# Antibody Fv design against glycolate oxidase subunit GlcE

The target is glycolate oxidase subunit GlcE from Alphaproteobacteria, possibly a single domain of it.

Target sequence: MKHAGPAALDALAPLLEAIRARPGLTERKPGVFYRKHQAWLHFHEDPAGLFADLKVEGDWKRFDVTDAAGGVALVACLDAEIGA

Starting Fv, numbered sequentially along each chain: VH: QVQLVESGGGLVKPGGSLRLSCAASGFTFSDSHMTWIRQAPGQGLEWVSYISRGSTAIYYADSVKGRFTISRDNAKNSLFLQMNSLRVEDTAVYYCARNGSGSDFPVWGQGTTVTVSS VL: DIQMTQSPSSLSASVGDRVTITCRASQSILDFLNWYQQKPGKAPKLLIYAASKLQSGVPSRFSGSGSGTDFTLTISSLQPEDFATYYCQQSVFQPPYTFGQGTRLEIK

Co-folded model of the target and the binder:
């Protein structure tokens, strides 16, 4: 599993644009987001699909974002973390 | 001024083809995801097709799948819709739209009219 | 596909009235719900995005609320220029980005 490249990130375009619209995030590299100066969300590609890793209470939680259901789950969790 | 201008509409017989163009200006086209939306006479809005900035994510409404092809030329600030095997039910005003964050549509063209009639 | 159902299909109202239009999604779309106004012969105009955020240049008498499946567009005091057709549209991540069937607002 490797960091998502340009084509994989472009395939996630709808999800990434929604995430870029959320407050308090800095995208230091394409598909790599920091919050409060710490690595917080990044994306990976794999033959099995596309994945997002989100920092939740000090640990990385992985979401399968190959389809819309996984994207909804990711954004719901992300919004709960920002609101907290 | 941010602007989208559609062209290429017209009258065509069923089974025919048309190619729609959308010329973009006033923003960085290559950073934008783009959408075609249509509206049949007296009817509501229907989403038709989407293309990501890099052309890797491409989607079609079931009603046009296999007949329509969306494409873009970022060097020419242009979006296209190739429409083949046209049917009477494809008669509509076709709008080009720029996707906002979250895929709302803050910018629309004026539309181009396609009429499919015997 | 996510179905978007607007209610009512049409309504008549007077200048100064408070008007409410609803939109229901067939499954949760979080806050990815947008509202548009369309006048005859014109392209649609974005009013509200992300369920409740007012687009730049849109009068503050327009407001949106809701999350999940049930959403509302409110016009607090109807003006003559507000007589139009209104559409909701869901944009939860993966296309298709479906529209409601529209609500026609007419002068009484």
């Amino acid at each position: 599993m490797k960091h998502a490249g340009p084509a994989a990130l472009d395939a996630l375009a709808p999800l990434l644009e929604a995430i870029r619209a959320r407050p308090g995030l800095t995208e230091r590299k394409p598909g790599v987001f920091y919050r409060k100066h710490q690595a917080w969300l990044h994306f990976h590609e794999d033959p099995a699909g596309l994945f997002a890793d989100l920092k939740v209470e000090g640990d990385w939680k992985r979401f399968d974002v190959t389809d819309a259901a996984g994207g909804v789950a990711l954004v719901a969790c992300l919004d709960a973390e920002i609101g907290a | 001024q941010v602007q989208l201008v559609e062209s290429g509409g017209g009258l065509v017989k069923p089974g025919g083809s048309l190619r729609l163009s959308c010329a973009a200006s006033g923003f960085t086209f290559s950073d934008s995801h783009m959408t075609w939306i249509r509206q049949a006479p007296g009817q509501g809005l229907e989403w038709v097709s989407y293309i990501s900035r890099g052309s890797t994510a491409i989607y079609y409404a079931d009603s046009v799948k296999g007949r329509f092809t969306i494409s873009r030329d970022n060097a020419k600030n242009s979006l296209f819709l190739q429409m083949n095997s046209l049917r009477v039910e494809d008669t509509a005003v076709y709008y080009c739209a720029r996707n906002g964050s979250g895929s709302d549509f803050p910018v629309w063209g004026q539309g181009t009219t396609v009429t499919v009639s015997s | 596909d996510i179905q978007m159902t607007q209610s009512p299909s049409s309504l008549s109202a007077s200048v100064g009235d408070r008007v409410t239009i609803t939109c229901r999604a067939s499954q949760s779309i979080l806050d990815f719900l947008n509202w548009y106004q369309q006048k005859p012969g014109k392209a649609p105009k974005l009013l509200i995005y992300a369920a409740s955020k007012l687009q730049s240049g849109v009068p503050s008498r327009f407001s949106g609320s809701g999350s999940g499946t049930d959403f509302t567009l409110t016009i607090s005091s109807l003006q003559p220029e507000d007589f139009a057709t209104y559409y909701c549209q869901q944009s939860v991540f993966q296309p298709p980005y479906t529209f409601g069937q529209g609500t026609r607002l007419e002068i009484k």

Every structure and binding outcome described here comes from computation, not from experiment.

## Round 1: Heavy-chain 52

Mutating heavy-chain serine 52 to glutamine is predicted to weaken binding. Ser52, in CDR-H2, hydrogen-bonds to Asp10 on a target helix, whereas the variant yields no reliable model of the complex. Glutamine can also donate hydrogen bonds, but it may be too long for this spot. The starting Fv remains the working design.

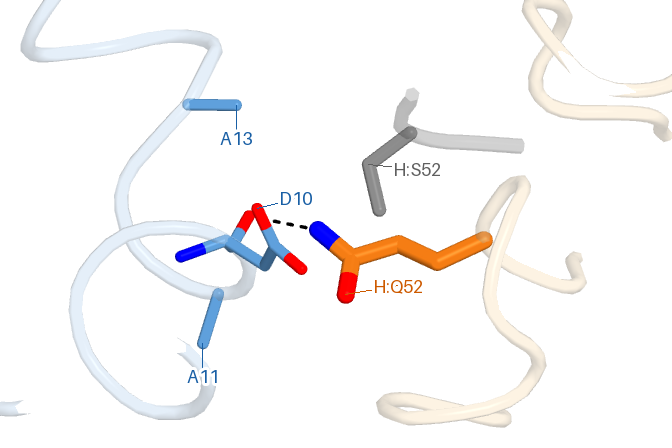
Heavy-chain serine 52 (gray) to glutamine (orange), with target Asp10, Ala11 and Ala13 in blue. Here and below, any dashes link polar atoms that lie close in one sampled model; the text goes by what most predictions agree on, which may be fewer bonds.

## Round 2: Heavy-chain 57

Changing heavy-chain alanine 57 to glycine is predicted to leave binding about the same. Ala57 rests against target Ala11, while glycine only grazes Asp10 and Ala11. Neighboring heavy-chain Thr56 trades its packing on Ala11 for a hydrogen bond to the backbone of target Ala7. The alanine methyl seems dispensable, but the mutation is not kept.

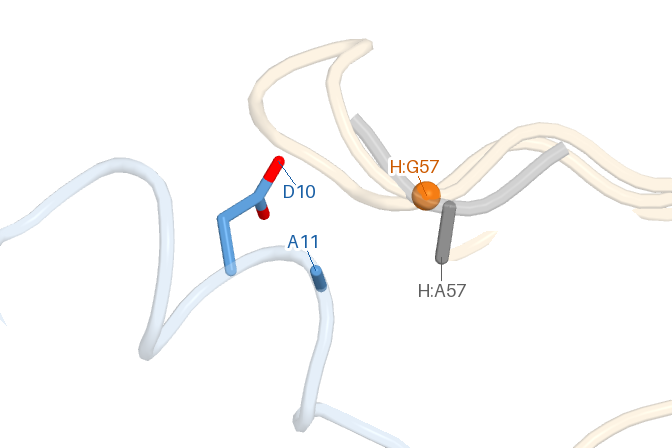
Heavy-chain alanine 57 to glycine, beside target Asp10 and Ala11.

## Round 3: Heavy-chain 57

Mutating heavy-chain alanine 57 to methionine is expected to hurt badly. Where alanine sits against target Ala11, methionine leaves the Fv without a dependable placement. Since glycine is tolerated, the likely problem is too little room for a long side chain. Ala57 stays.

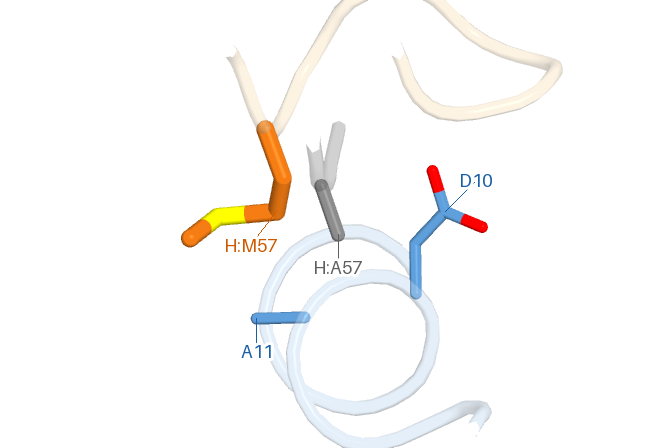
Heavy-chain alanine 57 to methionine, beside target Asp10 and Ala11.

## Round 4: Heavy-chain 52 and light-chain 93

Together, heavy-chain serine 52 to tyrosine and light-chain phenylalanine 93 to glutamate are predicted to weaken binding greatly. Ser52 bonds to target Asp10, and Phe93, in CDR-L3, covers target Leu15, Gly71, Val72 and Val75. The variant has no trustworthy bound structure. Crowding near Asp10 and a charge on a nonpolar patch are both plausible causes, and neither mutation is kept.

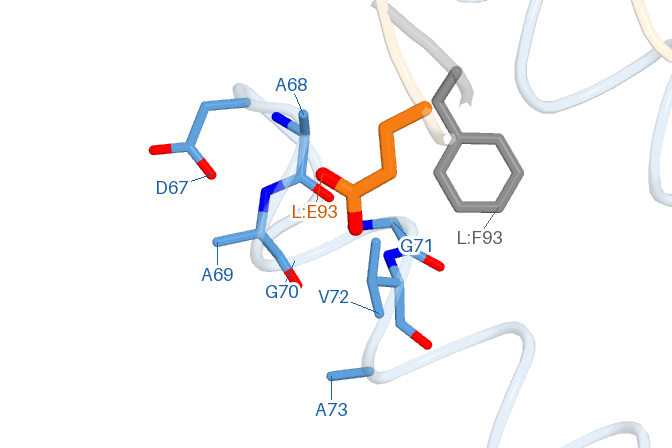
Light-chain phenylalanine 93 to glutamate, with the variant overlaid on the earlier pose near target Ala68, Gly71 and Val72.

## Round 5: Light-chain 30

With light-chain leucine 30 changed to tyrosine, predicted binding is essentially unchanged. This CDR-L1 leucine only brushes target Val75, whereas tyrosine lies against Val72, Val75 and Ala76 and hydrogen-bonds to Asp79. Light-chain Val92 also reaches target Ala68.

However, heavy-chain His33, Tyr50 and Ser55 lose contacts with target Glu17, Pro14 and Asp10, respectively. Gains on one chain appear to cancel losses on the other, and Leu30 stays.

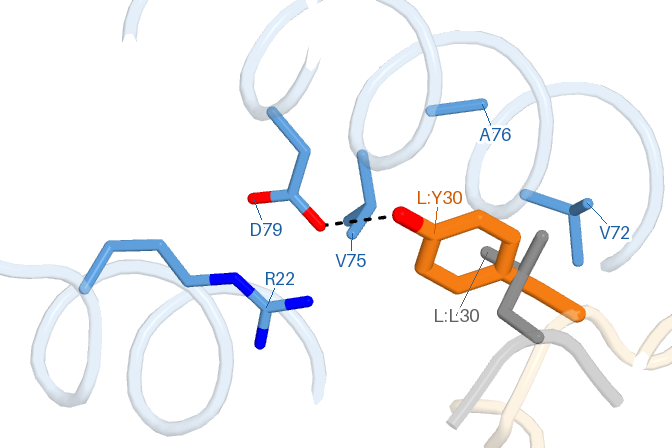
Light-chain leucine 30 to tyrosine, near target Val72, Val75, Ala76 and Asp79.

## Round 6: Heavy-chain 57

A large loss of binding is predicted for heavy-chain alanine 57 to tryptophan. Alanine's close fit against target Ala11 gives way to a complex that cannot be modelled with confidence. Taken with glycine and methionine, this suggests the position has a tight size limit. The mutation is dropped.

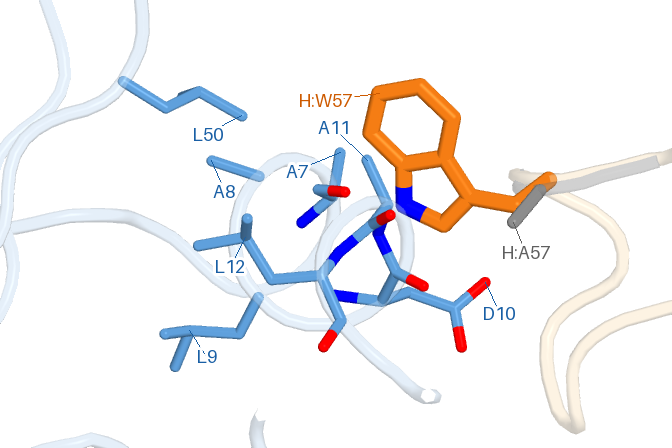
Heavy-chain alanine 57 to tryptophan, with the variant overlaid on the earlier pose near target Ala7, Asp10 and Ala11.

## Round 7: Light-chain 94

Mutating light-chain glutamine 94 to leucine is predicted to strengthen binding. The CDR-L3 glutamine makes only glancing contact with target Ala68, while leucine packs against both Ala68 and Pro14. Heavy-chain Thr56 also gains hydrogen bonds to the target backbone at Asp10 and Ala11. A nonpolar side chain probably suits this proline and alanine surface better than an amide does. Leu94 joins the working design.

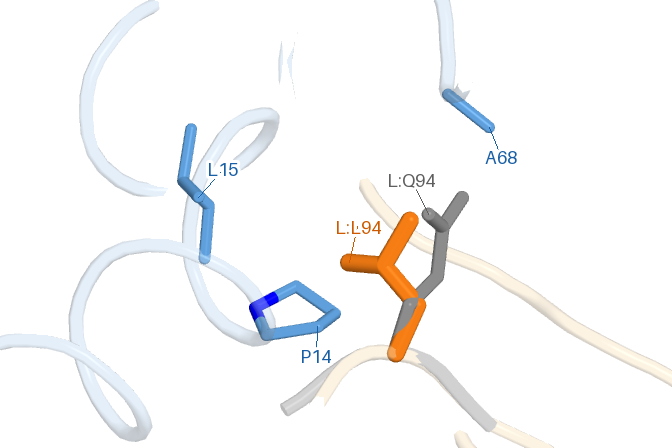
Light-chain glutamine 94 to leucine, with the old binder overlaid on the new pose near target Pro14, Leu15 and Ala68.

## Round 8: Heavy-chain 105

Changing heavy-chain phenylalanine 105 to arginine is expected to help. Neither side chain at this CDR-H3 position makes lasting contact with the target, but the Fv shifts. Heavy-chain His33 gains packing on target Pro14, heavy-chain Thr56 on Ala7, and light-chain Leu30 on Val72.

In exchange, His33 stops packing on target Glu17, heavy-chain Tyr50 leaves Pro14, and Thr56 loses its bond to the Asp10 backbone. The benefit seems indirect, and the contacts do not reveal its cause. Arg105 is carried forward.

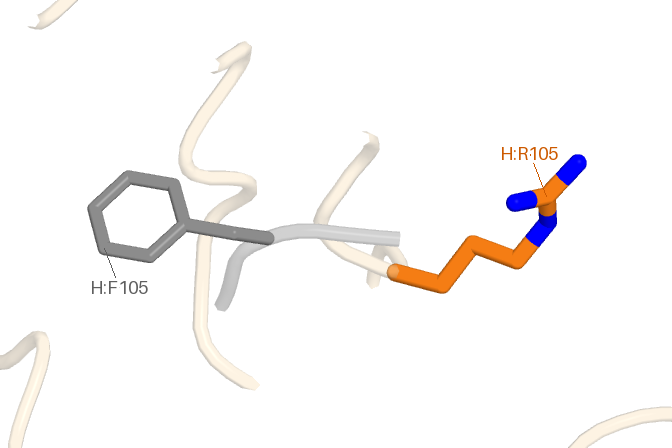
Heavy-chain phenylalanine 105 to arginine, with the old binder overlaid on the new pose and no target residue near enough to draw.

## Round 9: Heavy-chain 54

Mutating heavy-chain glycine 54 to aspartate is expected to hurt. Both residues hydrogen-bond to target Asp10 through their backbone, but aspartate also presses its negative side chain close to that carboxylate. Repulsion is the likely cost, and new packing between light-chain Phe32 and target Ala18 does not make up for it. Gly54 stays.

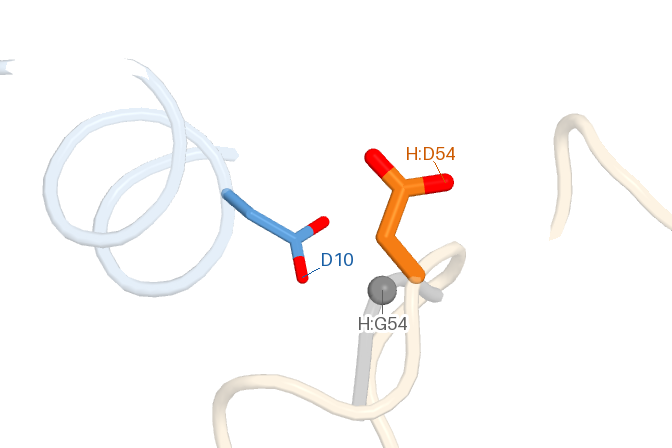
Heavy-chain glycine 54 to aspartate, beside target Asp10.

## Round 10: Light-chain 93

Light-chain phenylalanine 93 to isoleucine is predicted to weaken binding. In the working design, the ring spans target Leu15, Ala18, Gly71, Val72 and Val75, bridging neighboring helices. Isoleucine reaches all of these but Ala18. The heavy chain also resettles, with Thr56 leaving target Ala7 for Ala11 and His33 trading Pro14 for Glu17. The smaller side chain probably covers the patch less well, and it is not kept.

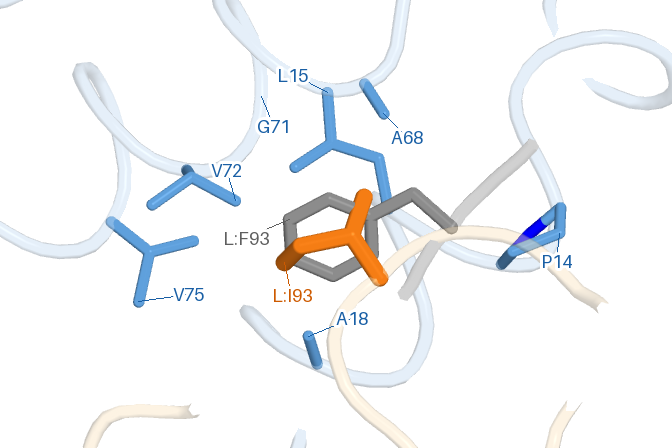
Light-chain phenylalanine 93 to isoleucine, among target Leu15, Ala18, Gly71, Val72 and Val75.

## Round 11: Light-chain 93

Changing light-chain phenylalanine 93 to leucine is predicted to weaken binding sharply. Leucine holds on to target Leu15, Gly71 and Val72 but misses both Ala18 and Val75. With isoleucine, this suggests that being hydrophobic is not enough and that the breadth of the ring matters. Phe93 stays.

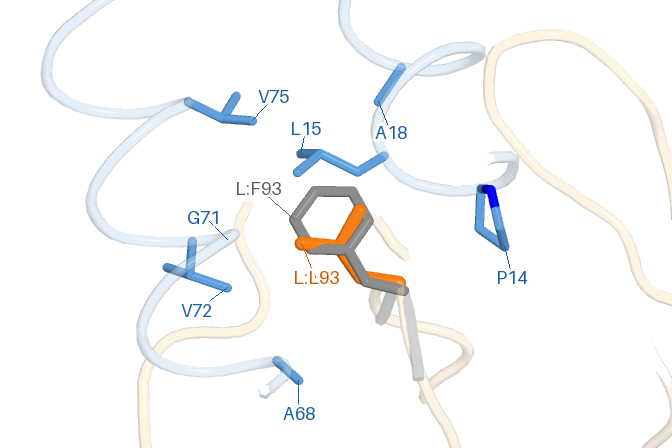
Light-chain phenylalanine 93 to leucine, among target Leu15, Ala18, Gly71, Val72 and Val75.

## Round 12: Heavy-chain 52 and light-chain 30

Combining heavy-chain serine 52 to threonine with light-chain leucine 30 to aspartate is expected to hurt severely. Ser52 bonds to target Asp10 and Leu30 lies on target Val72 and Val75, but no credible complex emerges for the variant. Threonine's extra methyl may crowd the loop, or aspartate may be ill suited to the valines. The effects cannot be separated, and both mutations are dropped.

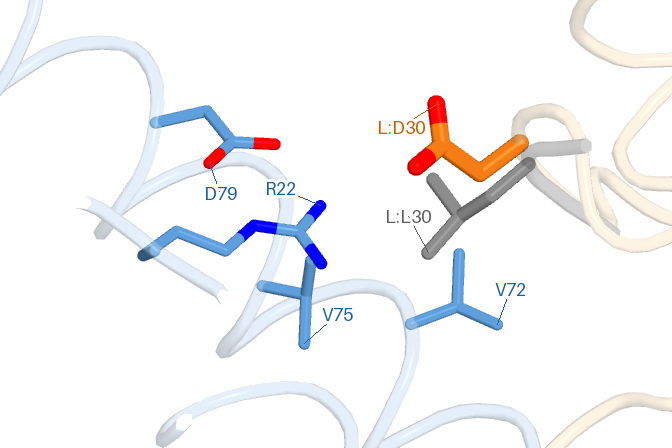
Light-chain leucine 30 to aspartate, near target Arg22, Val72, Val75 and Asp79.

## Round 13: Light-chain 92

Weaker binding is predicted for light-chain valine 92 to glycine. Valine only skims target Ala68 and Val72, and glycine only skims Pro14, yet the whole Fv shifts. Heavy-chain Thr56 loses target Ala7 and picks up Ala11, His33 trades Pro14 for Glu17, and Tyr50 returns to Pro14. Valine may help by steadying CDR-L3 next to Phe93, and it is retained.

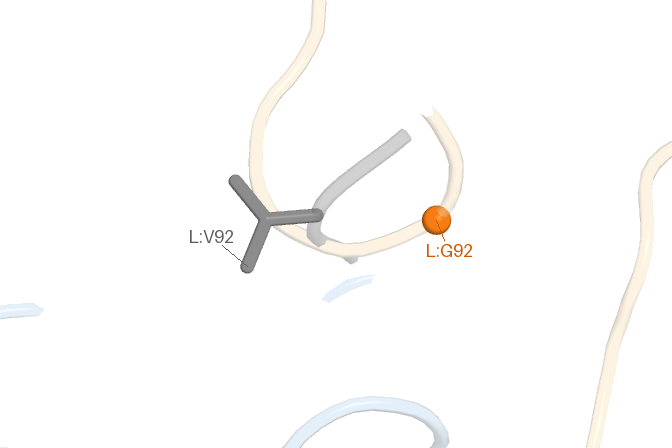
Light-chain valine 92 to glycine, with the old binder overlaid on the new pose and no target residue near enough to draw.

## Round 14: Heavy-chain 33 and 101

Mutating heavy-chain histidine 33 to tryptophan along with heavy-chain serine 101 to valine is predicted to strengthen binding. His33, in CDR-H1, touches target Pro14 and hydrogen-bonds to Glu17. Tryptophan gives up that bond but lies across Ala13, Pro14 and Glu17. In CDR-H3, Ser101 grazes Pro14 and Glu17, while valine has no consistent contact.

Heavy-chain Ser52 now packs against target Asp10, and heavy-chain Arg53 gains a backbone hydrogen bond to Asp10 and packing on Ala13. The broader ring is a plausible source of the gain, though neither mutation is tested alone. Both enter the working design.

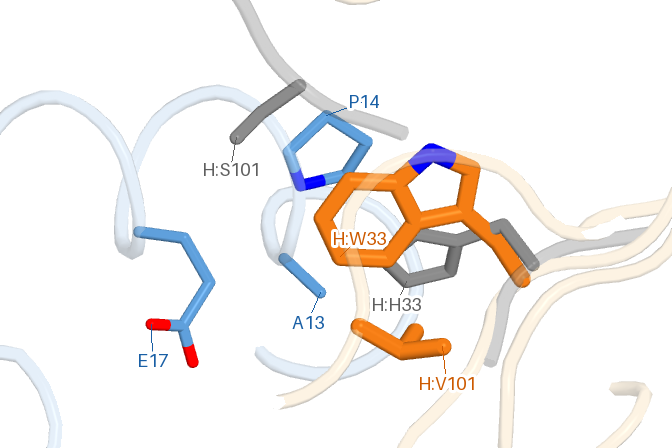
Heavy-chain histidine 33 to tryptophan and serine 101 to valine, near target Ala13, Pro14 and Glu17.

## Round 15: Heavy-chain 53

Heavy-chain arginine 53 to asparagine is predicted to weaken binding greatly. Arg53 forms a salt bridge with target Glu17, packs along Ala13 and Glu17, and bonds to Asp10 through its backbone. Asparagine merely brushes Asp10, and heavy-chain Trp33 loses Glu17 as well. Arginine's length and charge appear to outweigh any repulsion from nearby target Arg20, so it stays.

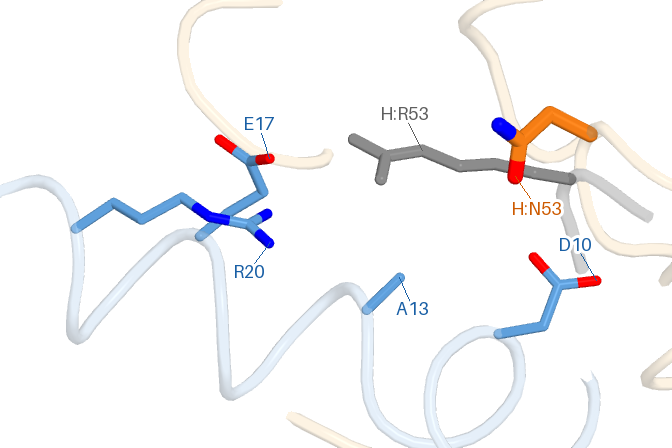
Heavy-chain arginine 53 to asparagine, near target Asp10, Ala13, Glu17 and Arg20.

## Round 16: Heavy-chain 56

Changing heavy-chain threonine 56 to valine is expected to make little difference to binding. Valine lacks the hydroxyl that bonds to target Asp10 and the Ala7 backbone, but it packs against both residues and keeps its own backbone bond to Asp10. Heavy-chain Ser52 and Arg53 lose some contact with Asp10. Shape may matter more here than the hydroxyl. The working design keeps Thr56.

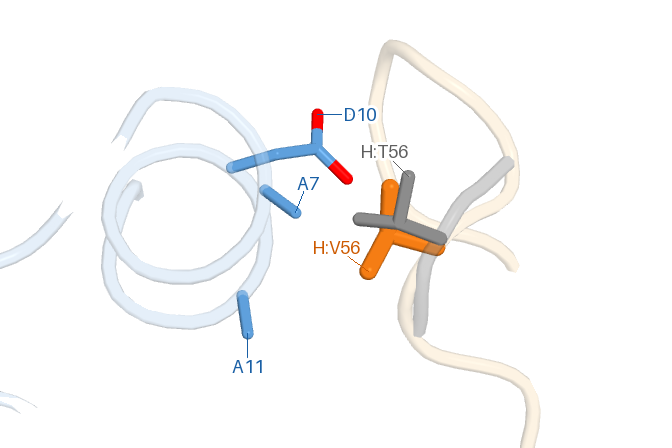
Heavy-chain threonine 56 to valine, near target Ala7, Asp10 and Ala11.

## Round 17: Heavy-chain 33

Mutating heavy-chain tryptophan 33 to arginine is expected to hurt. Arginine keeps target Pro14 and forms a salt bridge with Glu17, but gives up the ring's packing on Ala13 and Glu17. Heavy-chain Arg53 loses its packing on the same residues, although light-chain Phe93 gains Pro14 and Ala68. Broad coverage seems worth more here than another charge aimed at Glu17, and Trp33 stays.

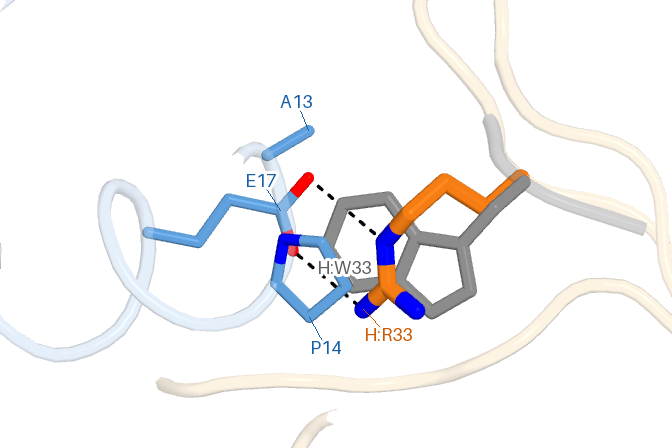
Heavy-chain tryptophan 33 to arginine, near target Ala13, Pro14 and Glu17.

## Round 18: Heavy-chain 52 and light-chain 94

Pairing heavy-chain serine 52 to tyrosine with light-chain leucine 94 to glutamate is predicted to weaken binding sharply. Tyrosine packs on target Asp10 and Ala13 but loses serine's hydrogen bond, and heavy-chain Arg53 loses its hold on both residues. Leu94 now rests against Asp67 in a target loop, so glutamate puts an acid beside an acid. Either mutation could be responsible, and neither is kept.

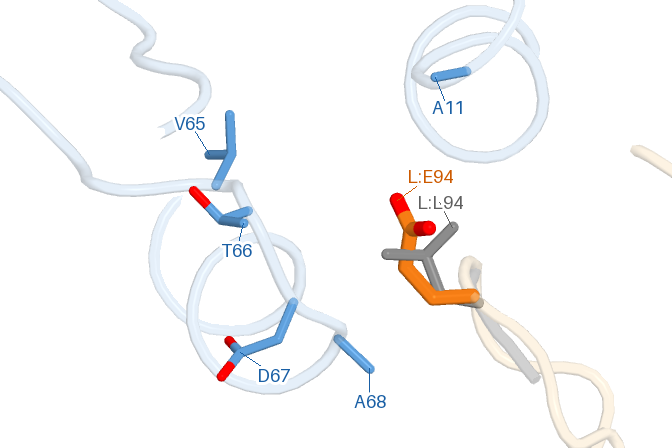
Light-chain leucine 94 to glutamate, near target Thr66, Asp67 and Ala68.

## The resulting design

The best design is the working design from round 14. It carries heavy-chain Trp33, Val101 and Arg105 and light-chain Leu94. It is predicted to bind far more strongly than the starting Fv, with a confidently modelled interface.

Final sequence: VH: QVQLVESGGGLVKPGGSLRLSCAASGFTFSDSWMTWIRQAPGQGLEWVSYISRGSTAIYYADSVKGRFTISRDNAKNSLFLQMNSLRVEDTAVYYCARNGVGSDRPVWGQGTTVTVSS VL: DIQMTQSPSSLSASVGDRVTITCRASQSILDFLNWYQQKPGKAPKLLIYAASKLQSGVPSRFSGSGSGTDFTLTISSLQPEDFATYYCQQSVFLPPYTFGQGTRLEIK

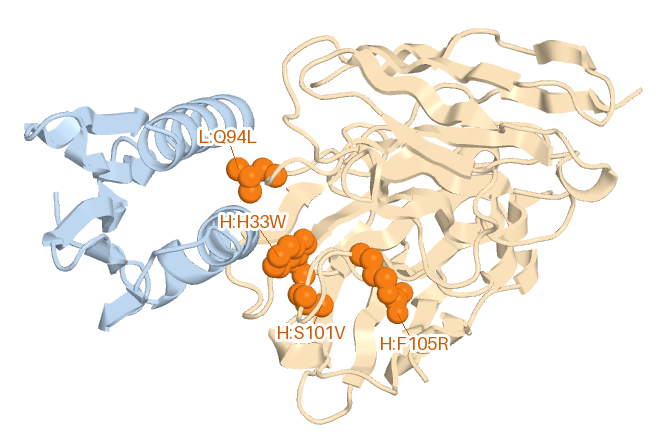
The final complex, with the target in pale blue, the binder in pale orange and the side chains that differ from the start as orange spheres.

## What the predictions favor against GlcE

On the heavy chain, the predictions favor a compact CDR-H2 that surrounds target Asp10 with hydrogen bonds. That means serine at 52, glycine at 54, threonine or valine at 56, and alanine or glycine at 57. Further along the same target helix, they favor a broad ring at heavy-chain 33 over Ala13, Pro14 and Glu17, with heavy-chain Arg53 supplying the salt bridge to Glu17.

On the light chain, they favor nonpolar contact, led by Phe93 across target Leu15, Ala18, Gly71, Val72 and Val75. Light-chain Leu30 and Phe32 flank it, leucine is preferred to glutamine at 94, and tyrosine is tolerated at 30. Light-chain Val92 and heavy-chain Arg105 are also worth keeping, although they make little or no direct contact.

The predictions disfavor bulk at heavy-chain 57, a negative charge beside target Asp10, a short neutral residue at heavy-chain 53, and smaller aliphatic residues at light-chain 93. Every variant that replaces heavy-chain Ser52 fares worse, though only glutamine is tested alone. Acidic residues at light-chain 30, 93 and 94 also look risky, but that evidence comes only from pairs that alter Ser52 too.